# Mutations in a minibinder against a CBS domain-containing protein

The target was a CBS domain-containing protein from Gemmatimonadota.

Target sequence: MPSRLADLLSAARLRVPMSAATLADAAHELARCLEEGGSLSHPELLQERIEEARPEDVVGLADRAFVVHYRTEAVKDLVVALGRAVKPVCRVLDDEEKQCARIVILVCSPPRQLARHLQVVGAFARALSKPAHVDALLAADTPGAVMGLPFLTATDLPPQLTVRELMTVQPRTVGPDAPLKSAVLEMVRSGLGGLPVVDADNRVVGMLSERELLRDLVSRYLPRAGGVATPQPPTTARRTVSDLMTRQVLCVAPDQPLAEVASLMLNKDVDRVPVVKNDRLVGFLTRGDIVRKLIGF

Starting binder sequence: MDEEFEELIKISDKILEEYSKKGKREEGFRIVKLAFAVFIFDYDSEEEKEKIKKKFKEISKKYGFNSKNFYDFLLKLIQ

In silico complex, binder last:
């Protein structure tokens, strides 16, 4: 099993240089490289994924590199290709800002290898966030020179992580009887848009987030916006956390593999999860925590 | 104004300063806006509400955010 970044590469899966003009063309050229090497069982499935051009399939590393990654049935095992474009290839971000780079890495893995996929994507993203490493790739004249670069031969793949190793220990919380003002003060203190709600025994009884608070504030506007005059008392200023909180809360265990939890949070569209052991809160984990650890930001 | 409002001012200034240093200005401001909205709706007096809005405008200006969009912020969240 590969233990270093260089172990994931081979000269046959390098395109130094590649002539692609766009990021999609670069991904297609690298996919063709994988196909020529016999790594693709279903090349057309990968071509479809590349043409979808989903923003979440790309990790952009400032103006230095792109990591394009797919979990796909097109491959039977994780495979990596790397290319150096003659001219920068670009993508357009949501705010219409342009991001351009000459280094592109393609990472493909079978859908059931999520933990391995995140490990490898994260390792390359971390390595390529360092300008000196990108400069070395740009300066290497041959595939053999690329394969010999110290940052590739010396960088180990991290072990599989669990929730315990990334979670915030002793997170800020609120009680179900707390006034909403107290809850938003805790949100500001923590810098988080959501807090676990715990009882006196430290059991998770709910979750209060920006969404619940915004929904409450919007309801105070309904008579003006919706035309229905029920002065249902948004002015019941004595509303508590328990009046607004979500009671069906996705919780995770500290020993759960991080990749499993990341997948679960994505599938459920949940940004924040309490970490519980024996029905008691032991930590708190956000999607942002996972991204920062895996990418090294 | 009460102790809780004075605390809100203090911690808002602290978190906005910290998040500006970390390149997370928009995240910090989003949470602070929500907190000020909750406080505004907690008071019945228009005089008190105006004091809270005025303070929100001062904090927004200090950190370079457009405070005129507070009402529009709420409307966008309906959509």
């Amino acid at each position: 099993m590969p233990s270093r970044l260089a172990d994931l590469l081979s000269a046959a899966r390098l395109r130094v240089p590649m002539s692609a003009a766009t990021l999609a063309d670069a991904a297609h050229e690298l996919a063709r490289c994988l196909e020529e090497g016999g790594s693709l069982s279903h090349p057309e499935l990968l071509q479809e994924r590349i043409e979808e051009a989903r923003p979440e399939d790309v990790v952009g590393l400032a103006d230095r590199a792109f990591v394009v990654h797919y979990r796909t049935e097109a491959v039977k095992d994780l495979v990596v290709a790397l290319g150096r474009a003659v001219k920068p290839v670009c993508r357009v971000l949501d705010d219409e800002e342009k991001q351009c780079a000459r280094i592109v890495i393609l990472v493909c893995s079978p859908p059931r290898q999520l933990a391995r996929h995140l490990q490898v994507v994260g390792a390359f993203a971390r390595a390529l966030s360092k300008p000196a490493h990108v400069d070395a790739l740009l300066a290497a004249d041959t595939p053999g020179a690329v394969m010999g670069l110290p940052f590739l031969t010396a960088t180990d793949l991290p072990p599989q992580l669990t929730v315990r190793e990334l979670m915030t220990v002793q997170p800020r919380t609120v009680g179900p009887d707390a006034p909403l003002k107290s809850a938003v003060l805790e949100m500001v203190r923590s810098g988080l848009g959501g807090l676990p709600v715990v009882d006196a025994d430290n059991r998770v009884v709910g979750m209060l987030s920006e969404r619940e608070l915004l929904r409450d504030l919007v309801s105070r506007y309904l008579p003006r916006a919706g035309g229905v005059a029920t002065p249902q008392p948004p002015t019941t200023a004595r509303r508590t956390v328990s009046d607004l909180m979500t009671r069906q809360v996705l919780c995770v265990a500290p020993d759960q593999p991080l990749a499993e939890v990341a997948s679960l949070m994505l599938n459920k569209d949940v940004d924040r999860v309490p970490v519980v052991k024996n029905d008691r809160l032991v930590g708190f984990l956000t999607r942002g925590d996972i991204v920062r650890k895996l990418i090294g930001f | 104004m009460d102790e809780e409002f004075e605390e809100l001012i203090k911690i808002s200034d602290k978190i906005l300063e910290e998040y500006s240093k970390k390149g997370k200005r928009e995240e910090g401001f989003r949470i602070v806006k929500l907190a000020f909205a909750v406080f505004i709706f907690d008071y019945d007096s228009e005089e008190e509400k105006e004091k809270i809005k005025k303070k929100f405008k001062e904090i927004s200006k200090k950190y370079g955010f457009n405070s005129k969009n507070f009402y529009d912020f709420l409307l966008k969240l309906i959509q």

All structures and binding outcomes were predicted from modelled interfaces, and none was measured.

## L8->I and Y43->E

The starting binder was the first template, the running best against which each variant was compared. Its L8, in helix 1, rested against target L185, while its loop residue Y43 grazed target K181. With L8->I and Y43->E, the variant ranked far lower. I8 contacted target L185 and V188, and E43 formed a salt bridge with target K181 while binder E4 lost its own. Competition for that lysine may have contributed, although neither mutation was tested alone.

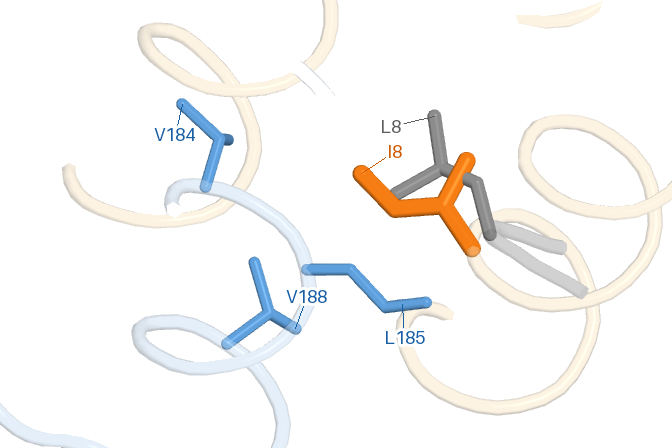
L8->I beside target V184, L185 and V188, with the old side chain gray, the new one orange and target residues blue. Dashes in these pictures mark polar contacts in a single prediction; the text follows the consensus of the predictions, so the two can differ.

## E4->F and Y43->I

E4->F replaced a helix 1 glutamate that paired with target K181 and touched L185, and Y43->I replaced the tyrosine near that lysine. Predicted affinity decreased. F4 lay against target K181, S182 and L185, while I43 made no lasting contact. The ring probably failed to make up for the lost charge pair, though removing Y43 may also have mattered.

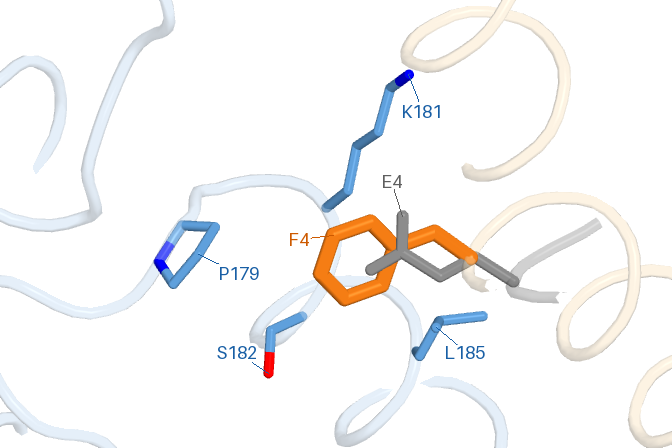
E4->F with target P179, K181, S182 and L185.

## Y19->G and F39->L

Binder Y19, in helix 1, hydrogen-bonded to the backbone of target G191, and binder F39, in helix 2, covered target K181, V184 and L185. The variant carrying Y19->G and F39->L was inferior by the score. G19 had no stable partner, and L39 reached only target K181. Both smaller residues gave up contacts, and glycine may also have destabilized its helix.

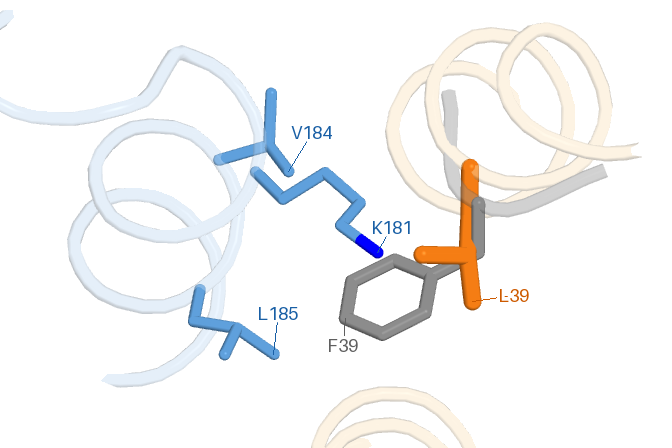
F39->L with target K181, V184 and L185.

## V32->M and I78->W

V32->M altered a helix 2 residue at the edge of target V188, and I78->W a helix 4 residue without consistent target contact. Predicted affinity decreased sharply. M32 settled against target V188 and W78 skimmed target Y221, but binder A35 and F39 both lost contact with target V184. The added bulk may have disturbed the seating of helix 2.

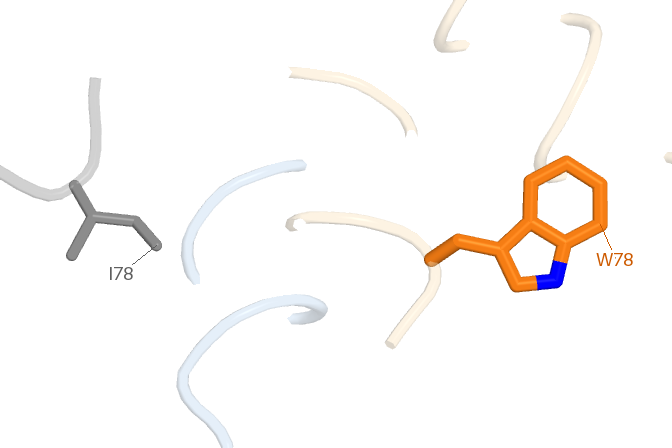
I78->W, with the old binder overlaid on the new pose and no target residue near enough to be drawn.

## E7->Q and V32->I

In the template, E7 of helix 1 formed a salt bridge with target R189, and V32 lay just within reach of target V188. Combining E7->Q with V32->I gave a lower-ranking variant. Q7 only brushed target L185 and R189, and I32 remained as peripheral as the valine. Loss of the salt bridge seemed the likelier cause.

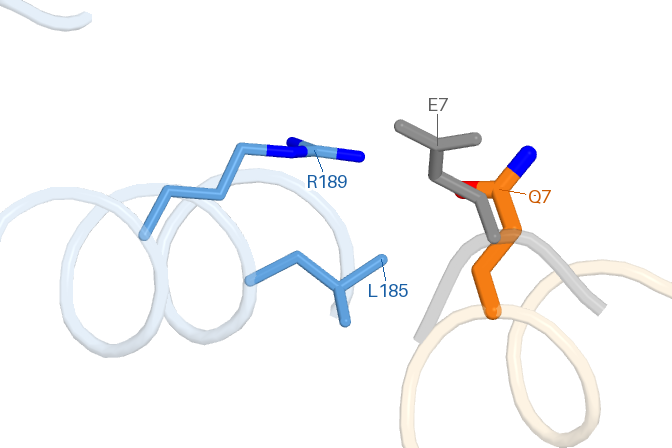
E7->Q with target L185 and R189.

## S12->Y and L34->F

S12->Y changed a helix 1 residue in marginal contact with target V188, and L34->F a helix 2 residue nestled among target E210, L213 and L214. This variant was far inferior by the score. It could not be placed reliably on the target, so its contacts offered no explanation. One or both aromatic rings may have been too large for the available space.

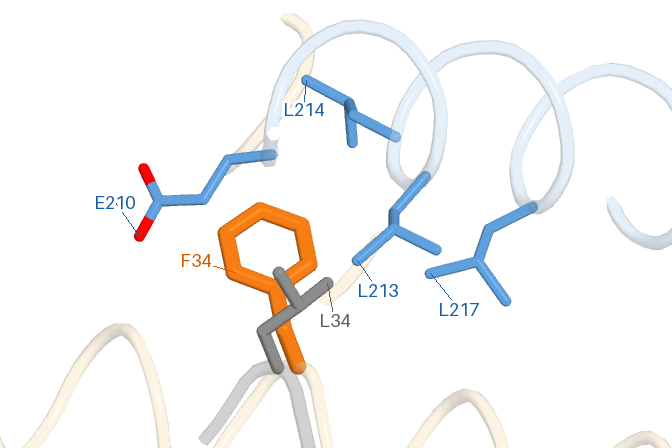
L34->F with target E210, L213, L214 and L217.

## A35->G and F41->Y

On binder helix 2, A35 met target V184, and F41 lay across target L217, R220 and Y221. After A35->G and F41->Y, predicted affinity decreased. G35 made only faint contact with target V184 and V188, while Y41 kept target L217 and Y221 but lost R220. Reduced packing and the poor helix propensity of glycine were both plausible causes.

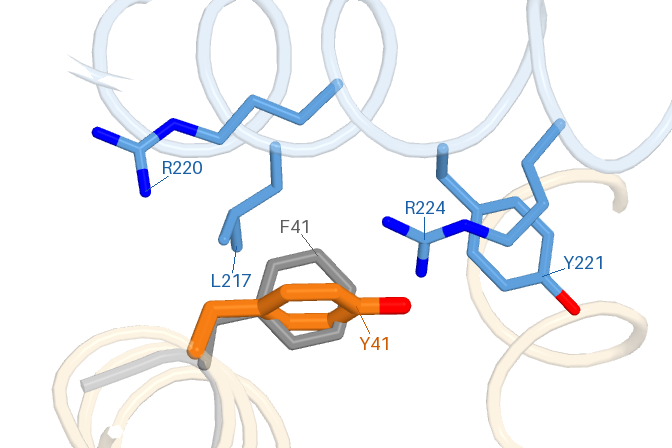
F41->Y with target L217, R220, Y221 and R224.

## F41->Q and I78->F

F41->Q exchanged the ring facing target L217, R220 and Y221 for an amide, and I78->F placed a ring at a position with no regular target partner. The variant ranked about level with the template, which was retained. Q41 touched only target L217, while F78 engaged target Y221. The new aromatic contact may have offset the one removed.

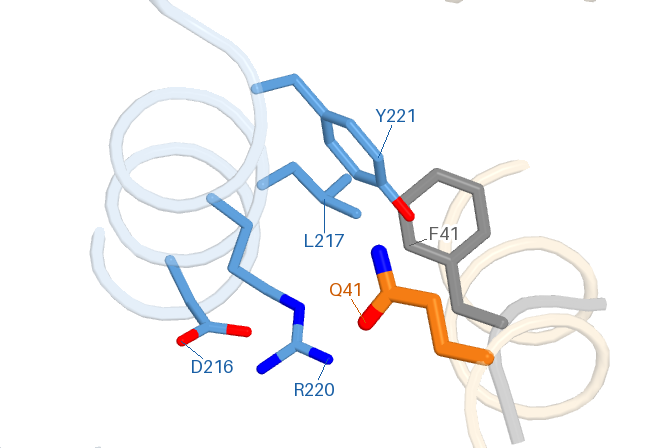
F41->Q with target D216, L217, R220 and Y221.

## F39->Y and L75->A

F39->Y added a hydroxyl to the ring against target K181, V184 and L185, and L75->A shortened a helix 4 residue that had no persistent target contact. The pair proved inferior by the score. Y39 retained target K181 and V184 but not L185. The hydroxyl may have suited this nonpolar patch poorly, or A75 may have loosened the binder's own fold.

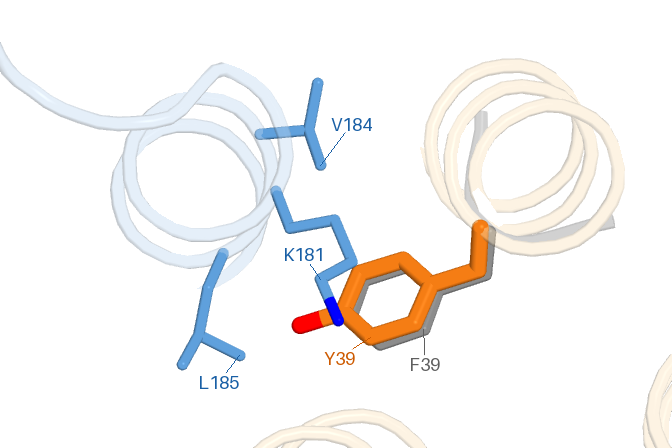
F39->Y with target K181, V184 and L185.

## I31->A and F41->L

Binder I31, in helix 2, sat among target M187, V188, G191 and L192, and binder F41 contacted target L217, R220 and Y221. With I31->A and F41->L, the variant ranked lower. A31 scarcely reached target V188, L41 kept only target L217 and Y221, and binder L34 lost target L213. Alanine probably left its hydrophobic site underfilled, though L41 may have shared the cost.

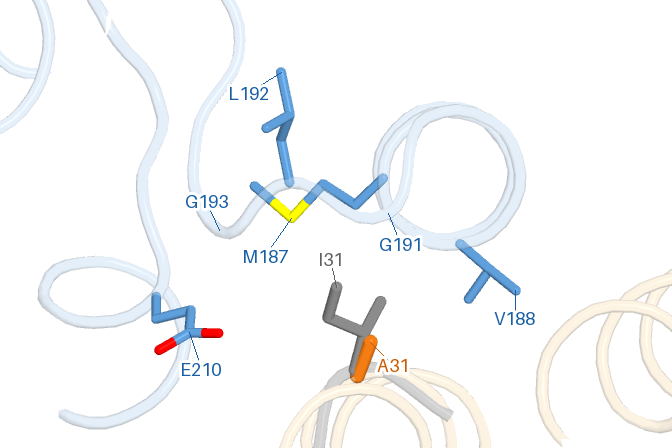
I31->A with target M187, V188, G191, L192, G193 and E210.

## E7->D

The single mutation E7->D shortened the acidic side chain that paired with target R189. Predicted affinity decreased. D7 made only glancing contact with target L185 and R189, and binder I11 lost target L185. Since both aspartate and the earlier glutamine lost the salt bridge, this position appeared to need the reach of glutamate as well as its charge.

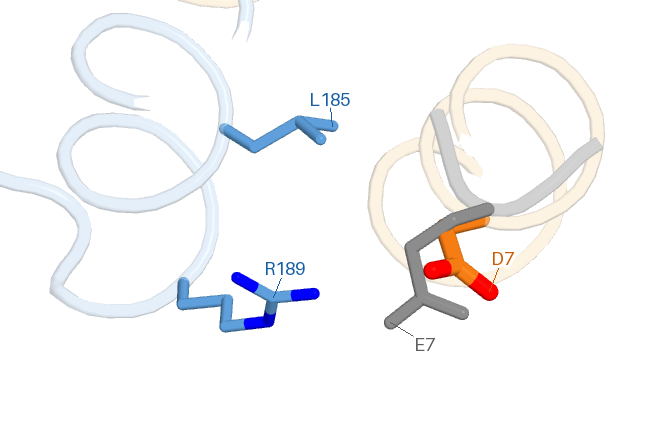
E7->D with target L185 and R189.

## D42->E and F73->M

Binder D42, at the end of helix 2, lay against target K181 and formed a salt bridge with it, whereas F73, in helix 4, had no stable target contact. The variant with D42->E and F73->M was superior by the score and became the template. E42 still touched target K181 but now paired with target R220, and M73 stayed out of the interface. The longer acid may have reached a more favorable partner, although an internal effect of M73 could not be excluded.

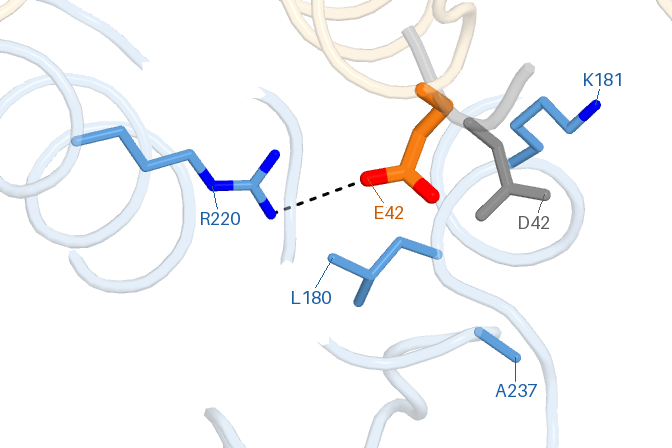
D42->E with target L180, K181, R220 and A237.

## E4->V

In the new template, E4 leaned on target K181 and formed a salt bridge with it. E4->V left predicted affinity essentially unchanged and was not carried forward. V4 contacted target K181 and L185. Among other shifts, binder A37 gained target L217, binder A35 lost target V184, and binder E42 switched from target R220 to R239. Gains and losses apparently balanced, suggesting that the salt bridge from position 4 was dispensable in this template.

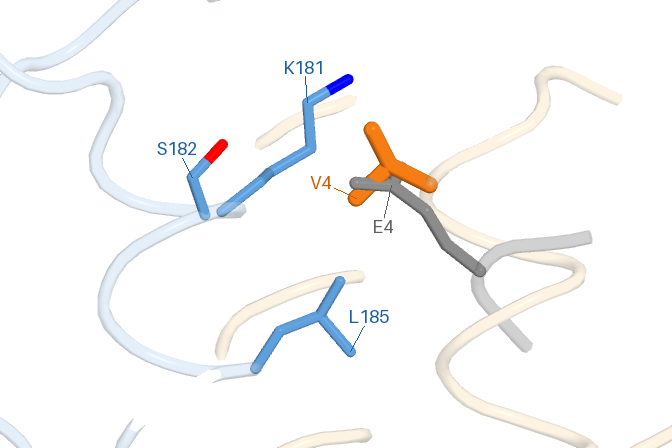
E4->V with target K181, S182 and L185.

## I11->E

I11->E introduced a charge in helix 1 where isoleucine had contacted target L185, V188 and R189. The variant ranked higher and was adopted as the template. E11 kept target L185 and R189, and binder Y19 gained packing against target G191, although binder I15, L34 and F39 lost some hydrophobic contact. An acid near target R189 may have been electrostatically favorable, but E11 showed no salt bridge, and the contacts did not clearly explain the gain.

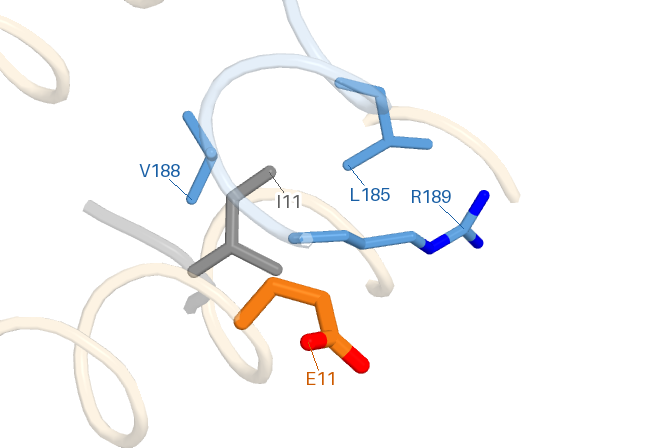
I11->E with target L185, V188 and R189.

## S12->M and R30->Y

Binder S12 lay at the fringe of target V188, and binder R30, in helix 2, formed a salt bridge with target E210. S12->M together with R30->Y produced a large decrease in predicted affinity. M12 remained marginal, Y30 touched target E210 without pairing charges, and binder I31 lost target M187. The missing salt bridge was a likely cause, but crowding at position 12 was also possible, since both variants that enlarged it ranked far lower.

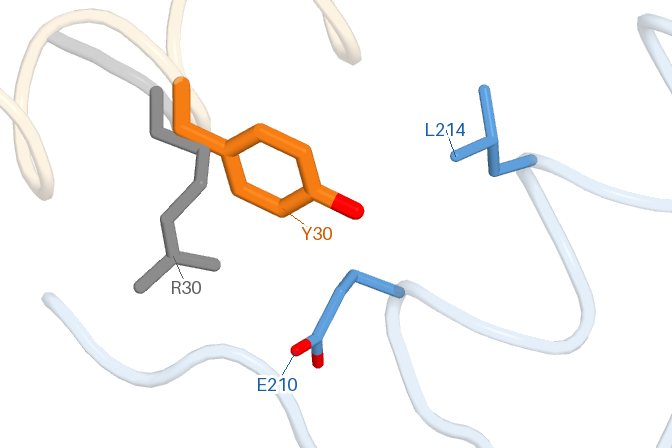
R30->Y with target E210 and L214.

## L8->F and I15->L

Along binder helix 1, L8 contacted target L185 and I15 contacted target G191. With L8->F and I15->L, predicted affinity increased, and both mutations were kept. F8 engaged target V188, and L15 spanned target V188 and G191. Binder E4 also gained target S182 and L185, and binder L34 regained target L214. Fuller hydrophobic coverage of target V188 may have helped, although other variants had added contact there without benefit, and neither mutation was isolated.

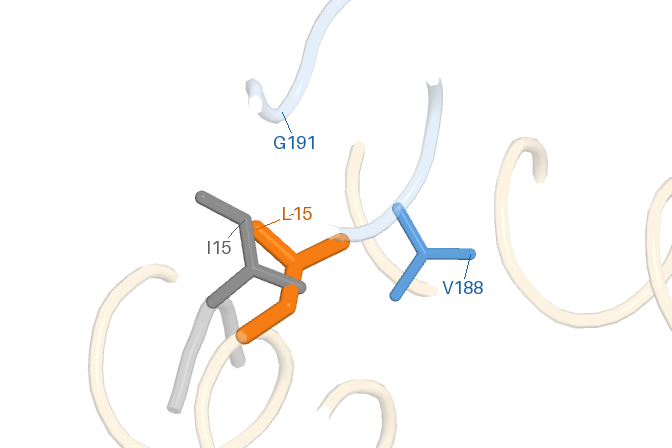
I15->L with target V188 and G191.

## The final design

The best design combined L8->F, I11->E, I15->L, D42->E and F73->M, and ranked far higher than the starting binder.

Final binder sequence: MDEEFEEFIKESDKLLEEYSKKGKREEGFRIVKLAFAVFIFEYDSEEEKEKIKKKFKEISKKYGFNSKNFYDMLLKLIQ

Its interface was predicted with confidence and centered on binder helices 1 and 2. In this model, binder E42 no longer paired with target R220. Target R238 formed backbone hydrogen bonds with binder F41 and E42 and a salt bridge with binder D44. Helix 4 also took part, with Y71 against target A229 and P231, L74 against target Y221, L77 against target L214, and I78 against target V218 and L222. These additional contacts could not be traced to any one mutation.

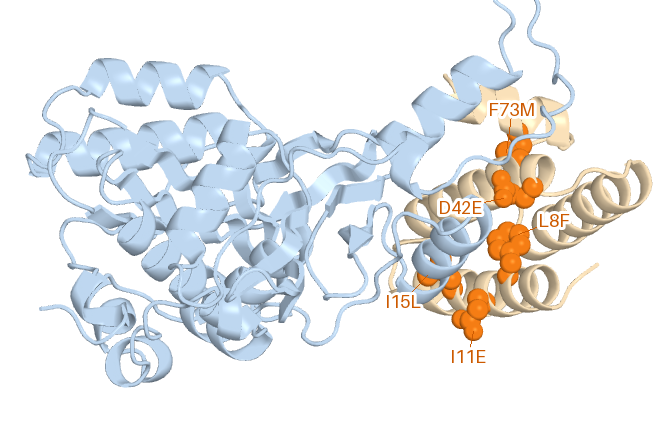
The final complex, with the target pale blue, the binder pale orange and side chains that differ from the start as orange spheres.

## What the target favored in a binder

The predictions favored a closely fitted hydrophobic face. Binder F8, L15 and I31 surrounded target V188, and binder A35, V38 and F39 covered target V184. Binder L34 met target L213 and L214, and the ring of binder F41 lay over target L217 and Y221. Around this face, they favored glutamates at binder positions 7 and 11 near target R189, arginine at 30 opposite target E210, glutamate at 42 near target K181, and tyrosine at 19 for the backbone of target G191. Binder position 4 tolerated either glutamate or valine.

The predictions disfavored shortening or neutralizing binder E7, trimming Y19, I31 or A35, replacing R30, F39 or Y43, and adding bulk at positions 12, 32 or 34. Most of these preferences came from paired mutations and remained tentative, as only E7->D, E4->V and I11->E were assessed alone.